# Changes to a nanobody against a phosphatase domain protein

The surface covered by the binder was a patchwork of helices, strands and loops on a phosphotyrosine protein phosphatase I domain-containing protein from Armatimonadota bacterium. The binder was a nanobody, with binding loops CDR1, CDR2 and CDR3. All structures and outcomes here were computer predictions, and real binding may differ.

Target sequence: MTLPMHVLFVCHANMCRSALAEGLAKKLAEERSLPEKILFRSSGLAAEPGRGAMPQAIKVAAQYGVDLTTHQTTPLTFGVADWADYMVAATRNQKRELIARLPVLRPRIYTFAEFVGEMTGRRPRWRDILDPVGGSEHDYQRCARLIYESLVSVFDALSGVQPRERSFLERLFRSRQPTRGFPF

Starting nanobody: QVQLVESGGGLVQAGGSLRLSCAASGNISRLYVMGWYRQTPGSQRELVATIRLFLGLGAGNTNYVDSVKGRFTISGDNAKNTVYLQMSSLKPEDTAVYYCNLKDRPPRRGEEYDYWGQGTQVTVSS

Backbone model:
Amino acid sequence: MTLPMHVLFVCHANMCRSALAEGLAKKLAEERSLPEKILFRSSGLAAEPGRGAMPQAIKVAAQYGVDLTTHQTTPLTFGVADWADYMVAATRNQKRELIARLPVLRPRIYTFAEFVGEMTGRRPRWRDILDPVGGSEHDYQRCARLIYESLVSVFDALSGVQPRERSFLERLFRSRQPTRGFPF
Amino acid sequence: QVQLVESGGGLVQAGGSLRLSCAASGNISRLYVMGWYRQTPGSQRELVATIRLFLGLGAGNTNYVDSVKGRFTISGDNAKNTVYLQMSSLKPEDTAVYYCNLKDRPPRRGEEYDYWGQGTQVTVSS
């Protein structure tokens, strides 16, 4: 019997980016018949315990069939972090803060882009998942789409599905300059 | 400790096919990469193909050097910790010693462990 892989998504408040990532990842695991083999949680570097997800995050998650109405924010602690094989920060700044707080756990700490690269063998060109809080519904939709498409690529890799030829063409038609995890 | 046992090499005429296999045994983490490298005398060892493996989950993404794309196929059998290199449309320039490699990526240690087989000769006659 193989022990499950543990993934902890981390953002600032655990009210949007990491909550979306957890919800979308759990749904994808269920759809791919993997729910007992890879487990997901989320936490926030400055989260207050027991708060809910942002209303806009709940709304956009629902468009993917994900129910975030029961989400409860979890502050990052050593115990919360030590559960994880992979701690996945939304941004490079948050990765640096995780390392500063938990230096002994440094080998488990990744940005979301680095995590995608580790799981798929192909790191994306964007680097950060920018905070949609204070933005439009379109900003929340772009954030969720970036997270969802990245997680689809991870689950495809876990399932042995080959990447589409389109990834070459997608690079050909995009700007040559990397973006800062936005414009999704 | 991880051990790798290659098989399937030999002599074949140009245009022919061979299937290499590499069986891994020992204590392997949940995420690892297996692959094939090749070497001719006087040259550096060259990557041929890799496959990402998730113990208990499946075989994931593959990668190939350009010179073998469309002719070689790497595949994995996670239940047996074995990878295969199906080589077709073989050319004399494919002649080399082929080495199996395993890179073990334990997530909690931060170090990658690198294991090599003894090699198997592939000779393609013109």

Residues were numbered sequentially along each chain, without an antibody numbering scheme, and every change was in the binder. Each mutant was made from the running best and compared with it. At first this was the starting nanobody, which could not be placed reliably on the target.

1. Judged against the running best, the G58F mutant had a looser predicted hold on the target. The change put an aromatic ring on a flexible CDR2 glycine. Neither version had a dependable placement, so no contact could explain the result, and G58 stayed.

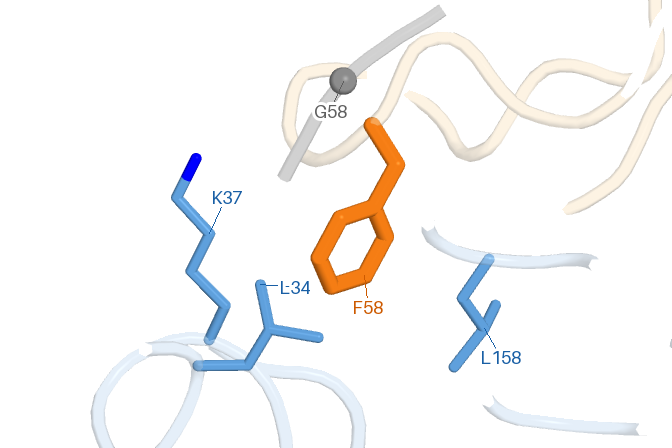
G58F near target L34, K37 and L158, with the old side chain gray, the new one orange and the target's residues blue. In every panel, a dashed line is a polar contact in that particular model; the text follows the consensus of the predictions, so the two can differ.

2. For D104A, the computed call was worse. This removed a negative charge from CDR3, but the binder's position remained uncertain and the cause was unclear. The change was dropped.

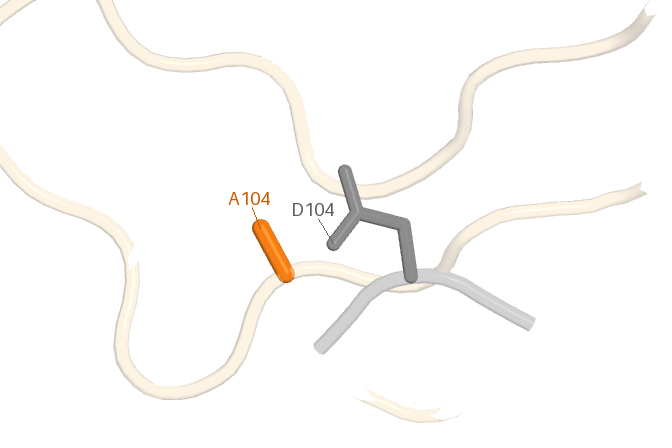
D104A, with no target residue close enough to be drawn.

3. The predicted outcome of R105Y for engagement of the target was a loss. Tyrosine replaced a long, positive CDR3 side chain with a neutral ring. Again there were no trustworthy contacts to compare, and the binder kept R105.

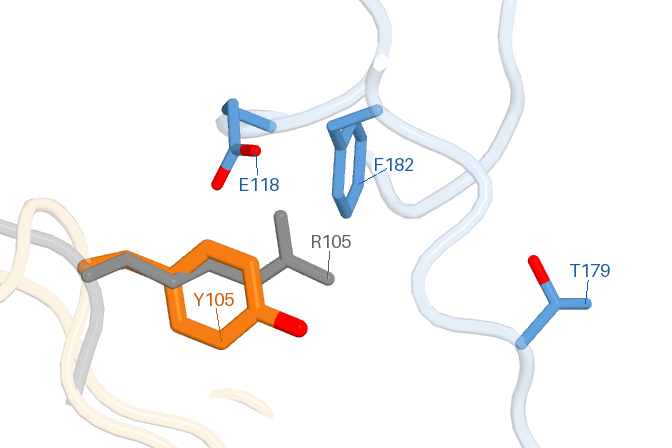
R105Y, overlaid with the old binder, beside target E118, T179 and F182.

4. With L55I, G56E and L57R together, the modelled hold was looser. These changes brought two charges into an uncharged stretch of CDR2 without settling the binder anywhere. Their separate effects were unknown, and the starting design remained the running best.

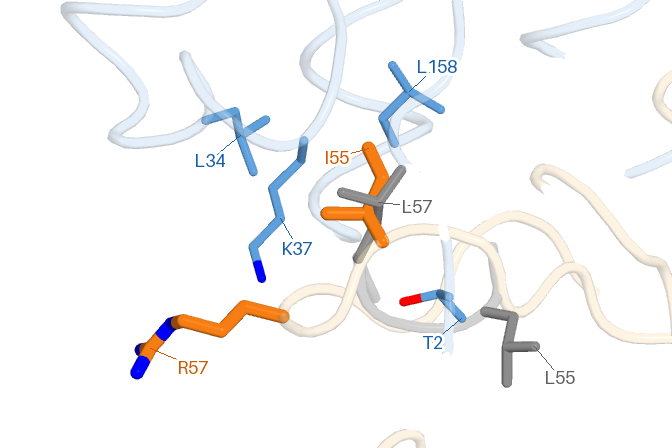
L57R and L55I with target T2, L34, K37 and L158.

5. R30K, G56A and L57I drew a computed call of better, and the mutant became the running best. The binder now had a credible placement. In CDR1, K30 formed a salt bridge with target D85, hydrogen-bonded to the backbone of target P4 and lay against target M5. In CDR2, A56 rested on target P4, while I57 met target L34, K37 and L158. Lysine paired naturally with the acid, and the hydrocarbon side chains plausibly suited their largely greasy neighbours, but no single change could be credited.

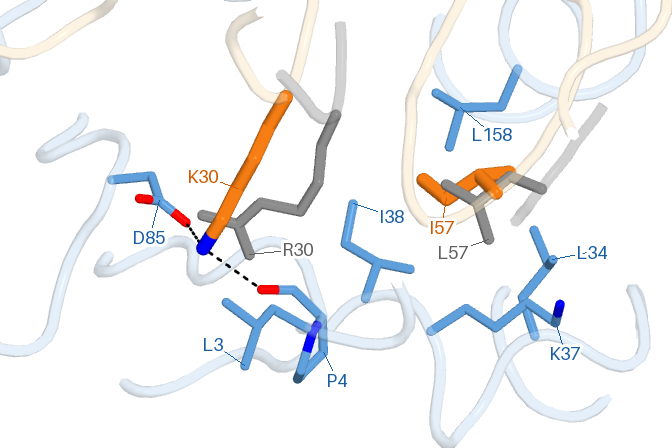
R30K and L57I among target L3, P4, L34, K37, I38, D85 and L158.

6. The outcome of F54P was a large loss in predicted engagement. In CDR2, the ring of F54 had rested against target M119 and L158, and with proline the binder could no longer be placed reliably. Proline both removes the ring and constrains the backbone, so lost hydrophobic contact, a distorted loop or both may have been responsible. F54 stayed.

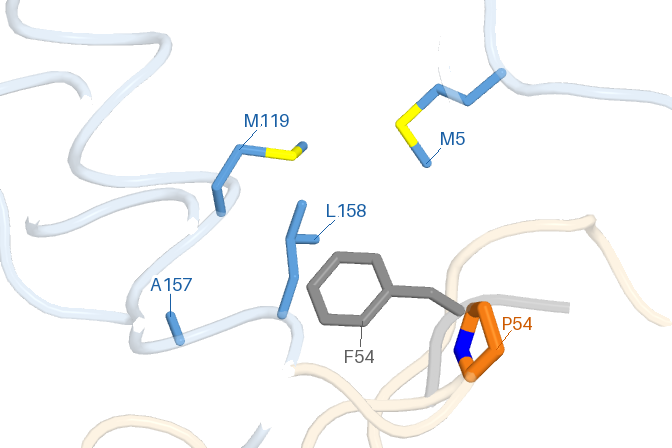
F54P, overlaid on the earlier design, with target M5, M119, A157 and L158.

7. The mutant carrying I28L, V33I and D104A had a far firmer predicted hold and became the running best. None of these positions, two in CDR1 and one in CDR3, touched the target consistently before or after. Elsewhere, binder R105 gained a backbone hydrogen bond to target Y86, and framework residue N61 lost one with target A157. That exchange hardly explained so large a gain, which may have come from altered loop shape. D104A had fared worse alone in the starting design, so either its setting mattered or its companions outweighed it.

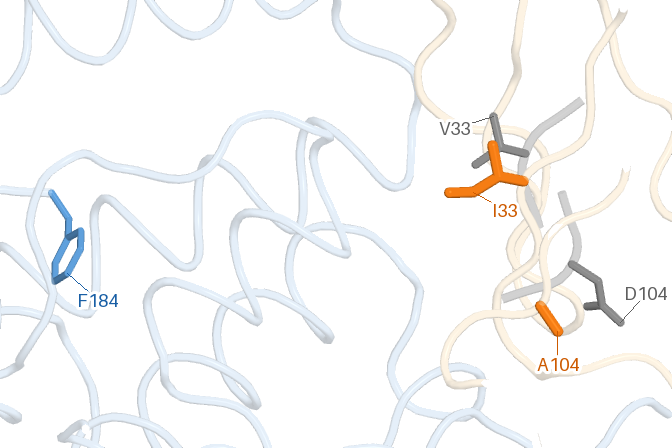
V33I and D104A with target F184.

8. For P107N, the computed call was better, and the change was carried forward. Both the old proline and the new asparagine in CDR3 only grazed the target's own P107. The differences lay elsewhere: binder L31 and R105 came to rest against target E118, while A56 lost its contact with target T2 and R105 lost its backbone bond to target Y86. Removing a rigid proline perhaps let the loops settle toward E118.

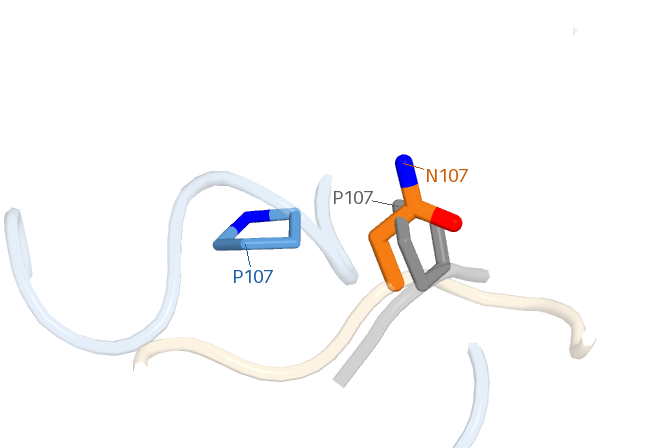
Binder P107N beside target P107.

9. The predicted outcome of K30M, L31V and P106M was a large loss. M30 still lay against target M5 and D85, but an uncharged methionine could not keep the salt bridge, and the hydrogen bond to target P4 went too. The shorter V31 left target E118 and merely brushed M5, Y86 and M119. In CDR3, M106 gave up the proline's contacts with target Y86 and R108. Binder R52 and R105 also stopped resting against target T120 and E118, respectively. N107 found new contacts with target D85, Y86 and Y110, evidently too little to compensate, and the mutant was discarded.

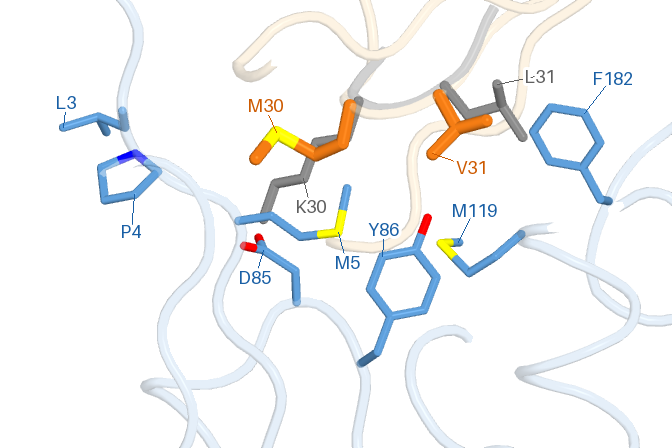
K30M and L31V, overlaid with the old binder, near target P4, M5, D85, Y86 and M119.

10. Judged against the running best, the L31F mutant's modelled hold was neither clearly firmer nor looser. Leucine had leaned on target E118, whereas the larger ring also reached M5, Y86 and M119, and binder K30 picked up target L3. There seemed to be room for a bigger hydrophobic side chain, but the wider contact brought no evident benefit. L31 stayed.

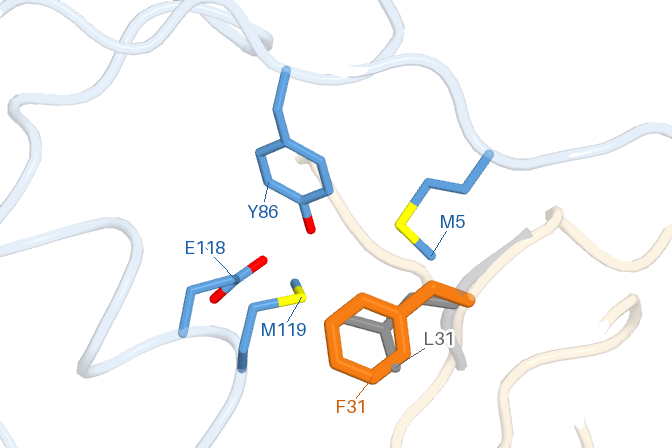
L31F among target M5, Y86, E118 and M119.

11. For K30R, P106N and N107P, the computed call was worse. Arginine preserved the salt bridge with target D85 but lost lysine's contact and hydrogen bond with target P4, suggesting that charge was only part of the fit. In CDR3, the proline effectively moved along by one place. N106 lost touch with target Y86 and R108, while P107 settled against target D85 and Y86. Binder A56 also regained target T2. Any of the three changes could have caused the decline, and none was kept.

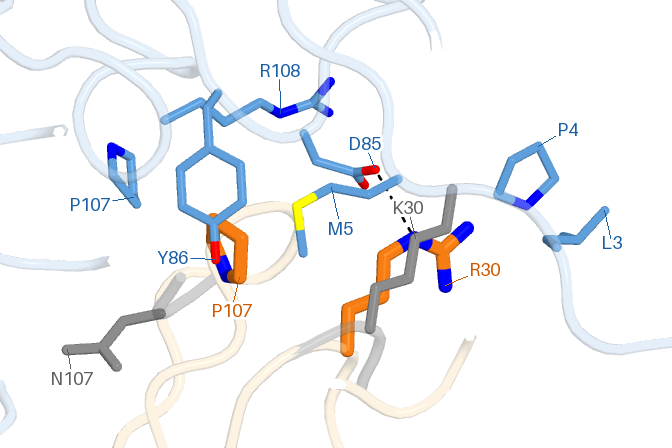
K30R and N107P with target P4, M5, D85, Y86, P107 and R108.

12. The outcome of R52P, R105S and R108M was a large loss in predicted engagement, with no dependable placement left. In CDR2, R52 had hydrogen-bonded to the backbone of target E118 and lain against T120. In CDR3, R105 had formed a salt bridge with target E118 and a hydrogen bond to Y110. Neither proline nor serine had the reach or charge to do the same. Binder R108 had sat near the target's own R108, but any relief of that repulsion was apparently outweighed. All three arginines stayed.

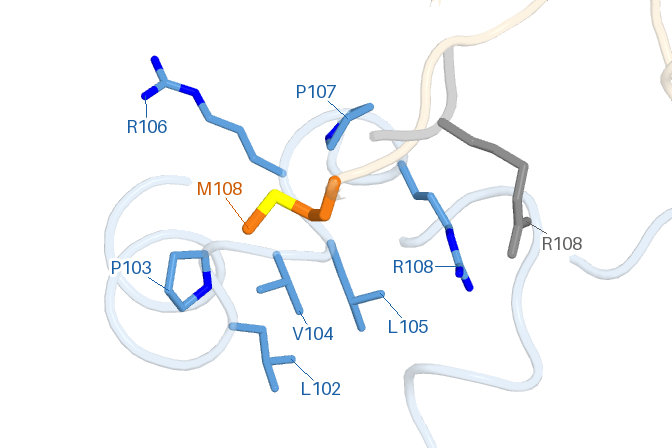
Binder R108M, overlaid on the earlier design, near target V104, R106, P107 and R108.

13. With L31A, F54Q and R108T, the predicted hold was far looser, and the binder's position became uncertain. Alanine shortened the side chain that had leaned on target E118, and threonine removed the positive charge near target R108. Glutamine put a polar amide where F54 had nestled among target M5, M119 and L158. That mismatch was a plausible cause, though not an isolated one, and the mutant was dropped.

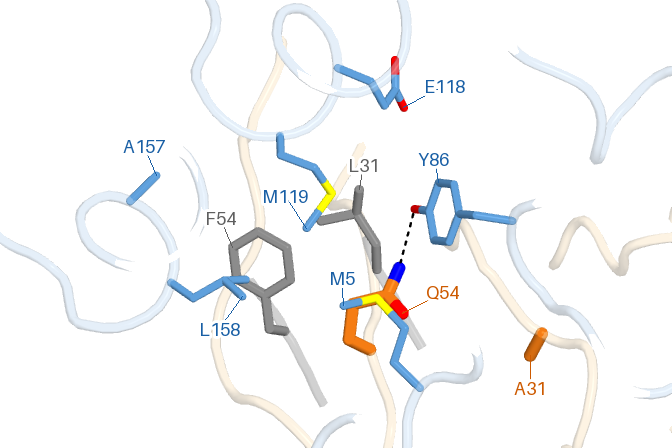
F54Q and L31A with target M5, Y86, E118, M119, A157 and L158.

14. K30H, F54W and A56F drew a computed call of far worse, again without a reliable placement. Histidine, shorter and mostly neutral, was a poor stand-in for the lysine paired with target D85. Tryptophan enlarged the ring at the hydrophobic patch, and phenylalanine added bulk where A56 had only skimmed target T2, L3, P4 and K37. Crowding, lost charge or both could have been to blame, and the running best stood.

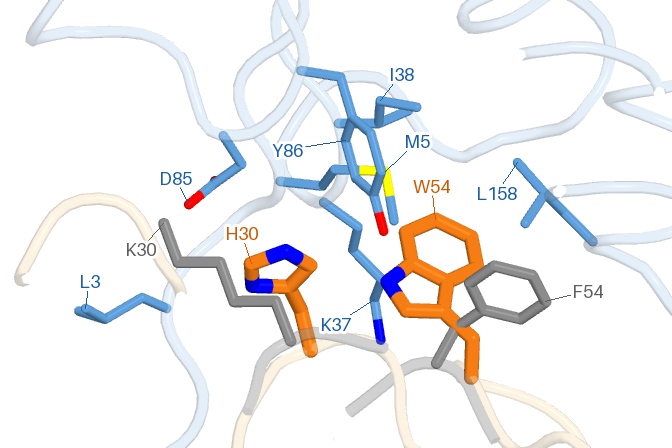
K30H and F54W with target L3, M5, K37, I38, D85, Y86 and L158.

15. The predicted outcome of R108S was a loss. This lone CDR3 change removed the positive charge near target R108, which might have looked helpful, and left a serine that just brushed target P107. The contacts did not explain the decline. The arginine may have supported the loop in some other way, and it was retained.

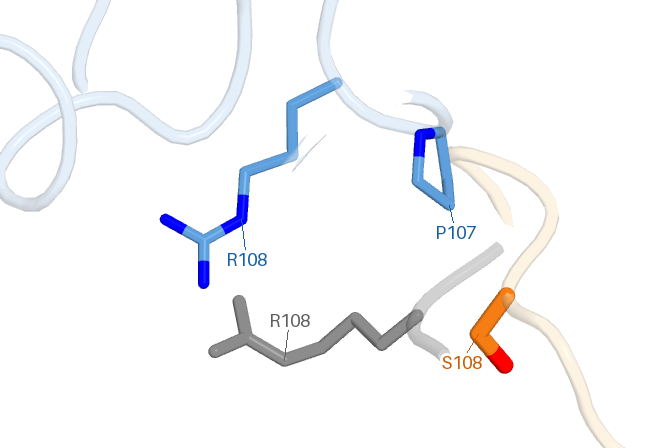
Binder R108S beside target P107 and R108.

16. The mutant with F54L, A56D and R108K had a far looser modelled hold and could not be placed with confidence. Leucine was still hydrophobic but offered target M5, M119 and L158 a smaller surface than the ring had. Aspartate brought a charge beside the target's first few residues, while lysine kept the charge at binder position 108. The effects could not be separated, and none of the changes was carried forward.

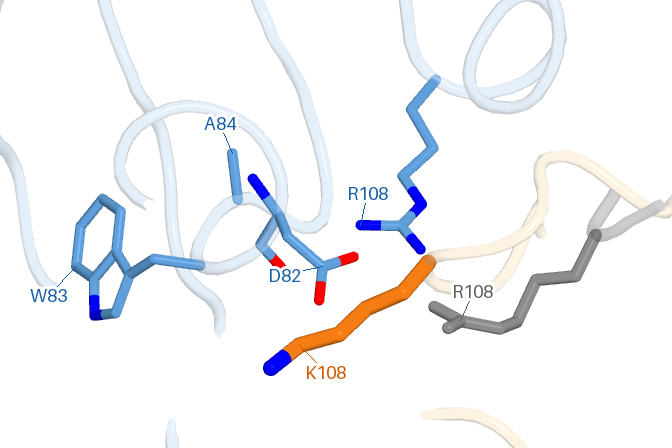
Binder R108K, overlaid on the earlier design, near target D82, W83, A84 and R108.

17. For R52K, N107D and R108Y, the computed call was far worse, and the placement was lost. Lysine kept the charge of R52 but lacked its flat guanidinium group, which may have mattered at target E118 and T120. The other changes made CDR3 less positive near target P107 and R108 and could equally have contributed. The mutant was set aside.

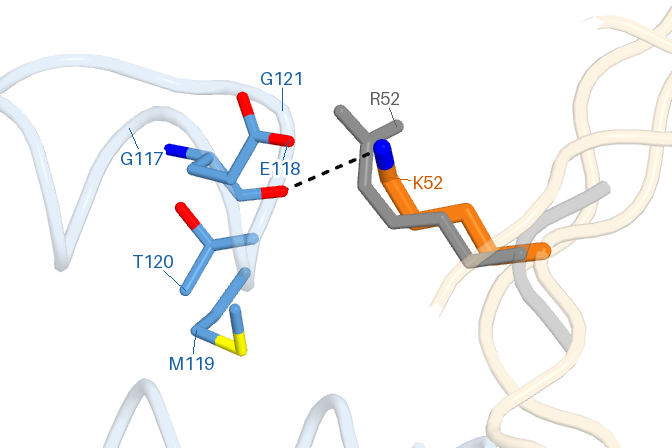
R52K with target G117, E118, M119, T120 and G121.

18. The outcome of R52G, L55P and N107D was a large loss in predicted engagement, leaving the binder's position unresolved. Glycine removed the side chain that had reached target E118 and T120. Proline replaced a leucine resting on target T2 and may have bent CDR2, while aspartate added a charge near target P107. No one change could be singled out, and none was kept.

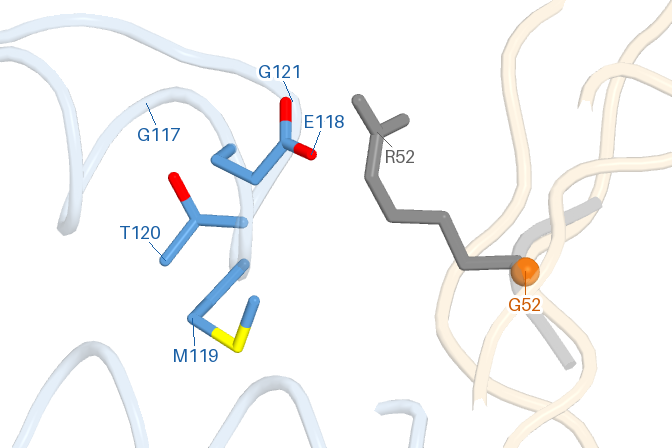
R52G, overlaid on the earlier design, with target G117, E118, M119, T120 and G121.

The best design overall was mutant 8, which carried I28L, R30K, V33I, G56A, L57I, D104A and P107N. It was predicted to engage the target far better than the starting nanobody, with a confidently modelled interface.

Final sequence: QVQLVESGGGLVQAGGSLRLSCAASGNLSKLYIMGWYRQTPGSQRELVATIRLFLAIGAGNTNYVDSVKGRFTISGDNAKNTVYLQMSSLKPEDTAVYYCNLKARPNRRGEEYDYWGQGTQVTVSS

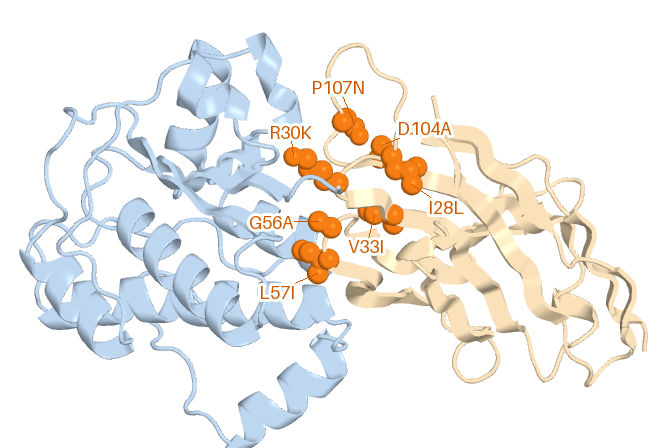
The whole final complex, with the target pale blue, the binder pale orange and the side chains that differ from the start as orange spheres.

The predictions favored a binder with a hydrophobic contact flanked by positive side chains. Phenylalanine at binder position 54 covered target M5, M119 and L158, with I57 also against L158 and L55 against T2. Lysine at 30 paired with target D85 and reached the backbone of P4. Arginines at 52 and 105 held target E118 by its backbone and its charge, and also met T120 and Y110, respectively. Proline at 106 rested on target Y86 and R108, and position 31 accepted leucine or phenylalanine. From the framework, N61 hydrogen-bonded to target T120 and, once more, A157, while T62 bonded to Q162.

The predictions also favored asparagine over proline at binder position 107, and L28, I33 and A104 as a group, although these made little or no direct contact. They argued against proline at 54 and against trimming R108 to serine merely to remove an apparent repulsion. Other replacements of F54, and those of K30, R52, R105 and P106, also fared worse in the modelled interface, but only alongside other changes, so the case for each of those residues was less certain.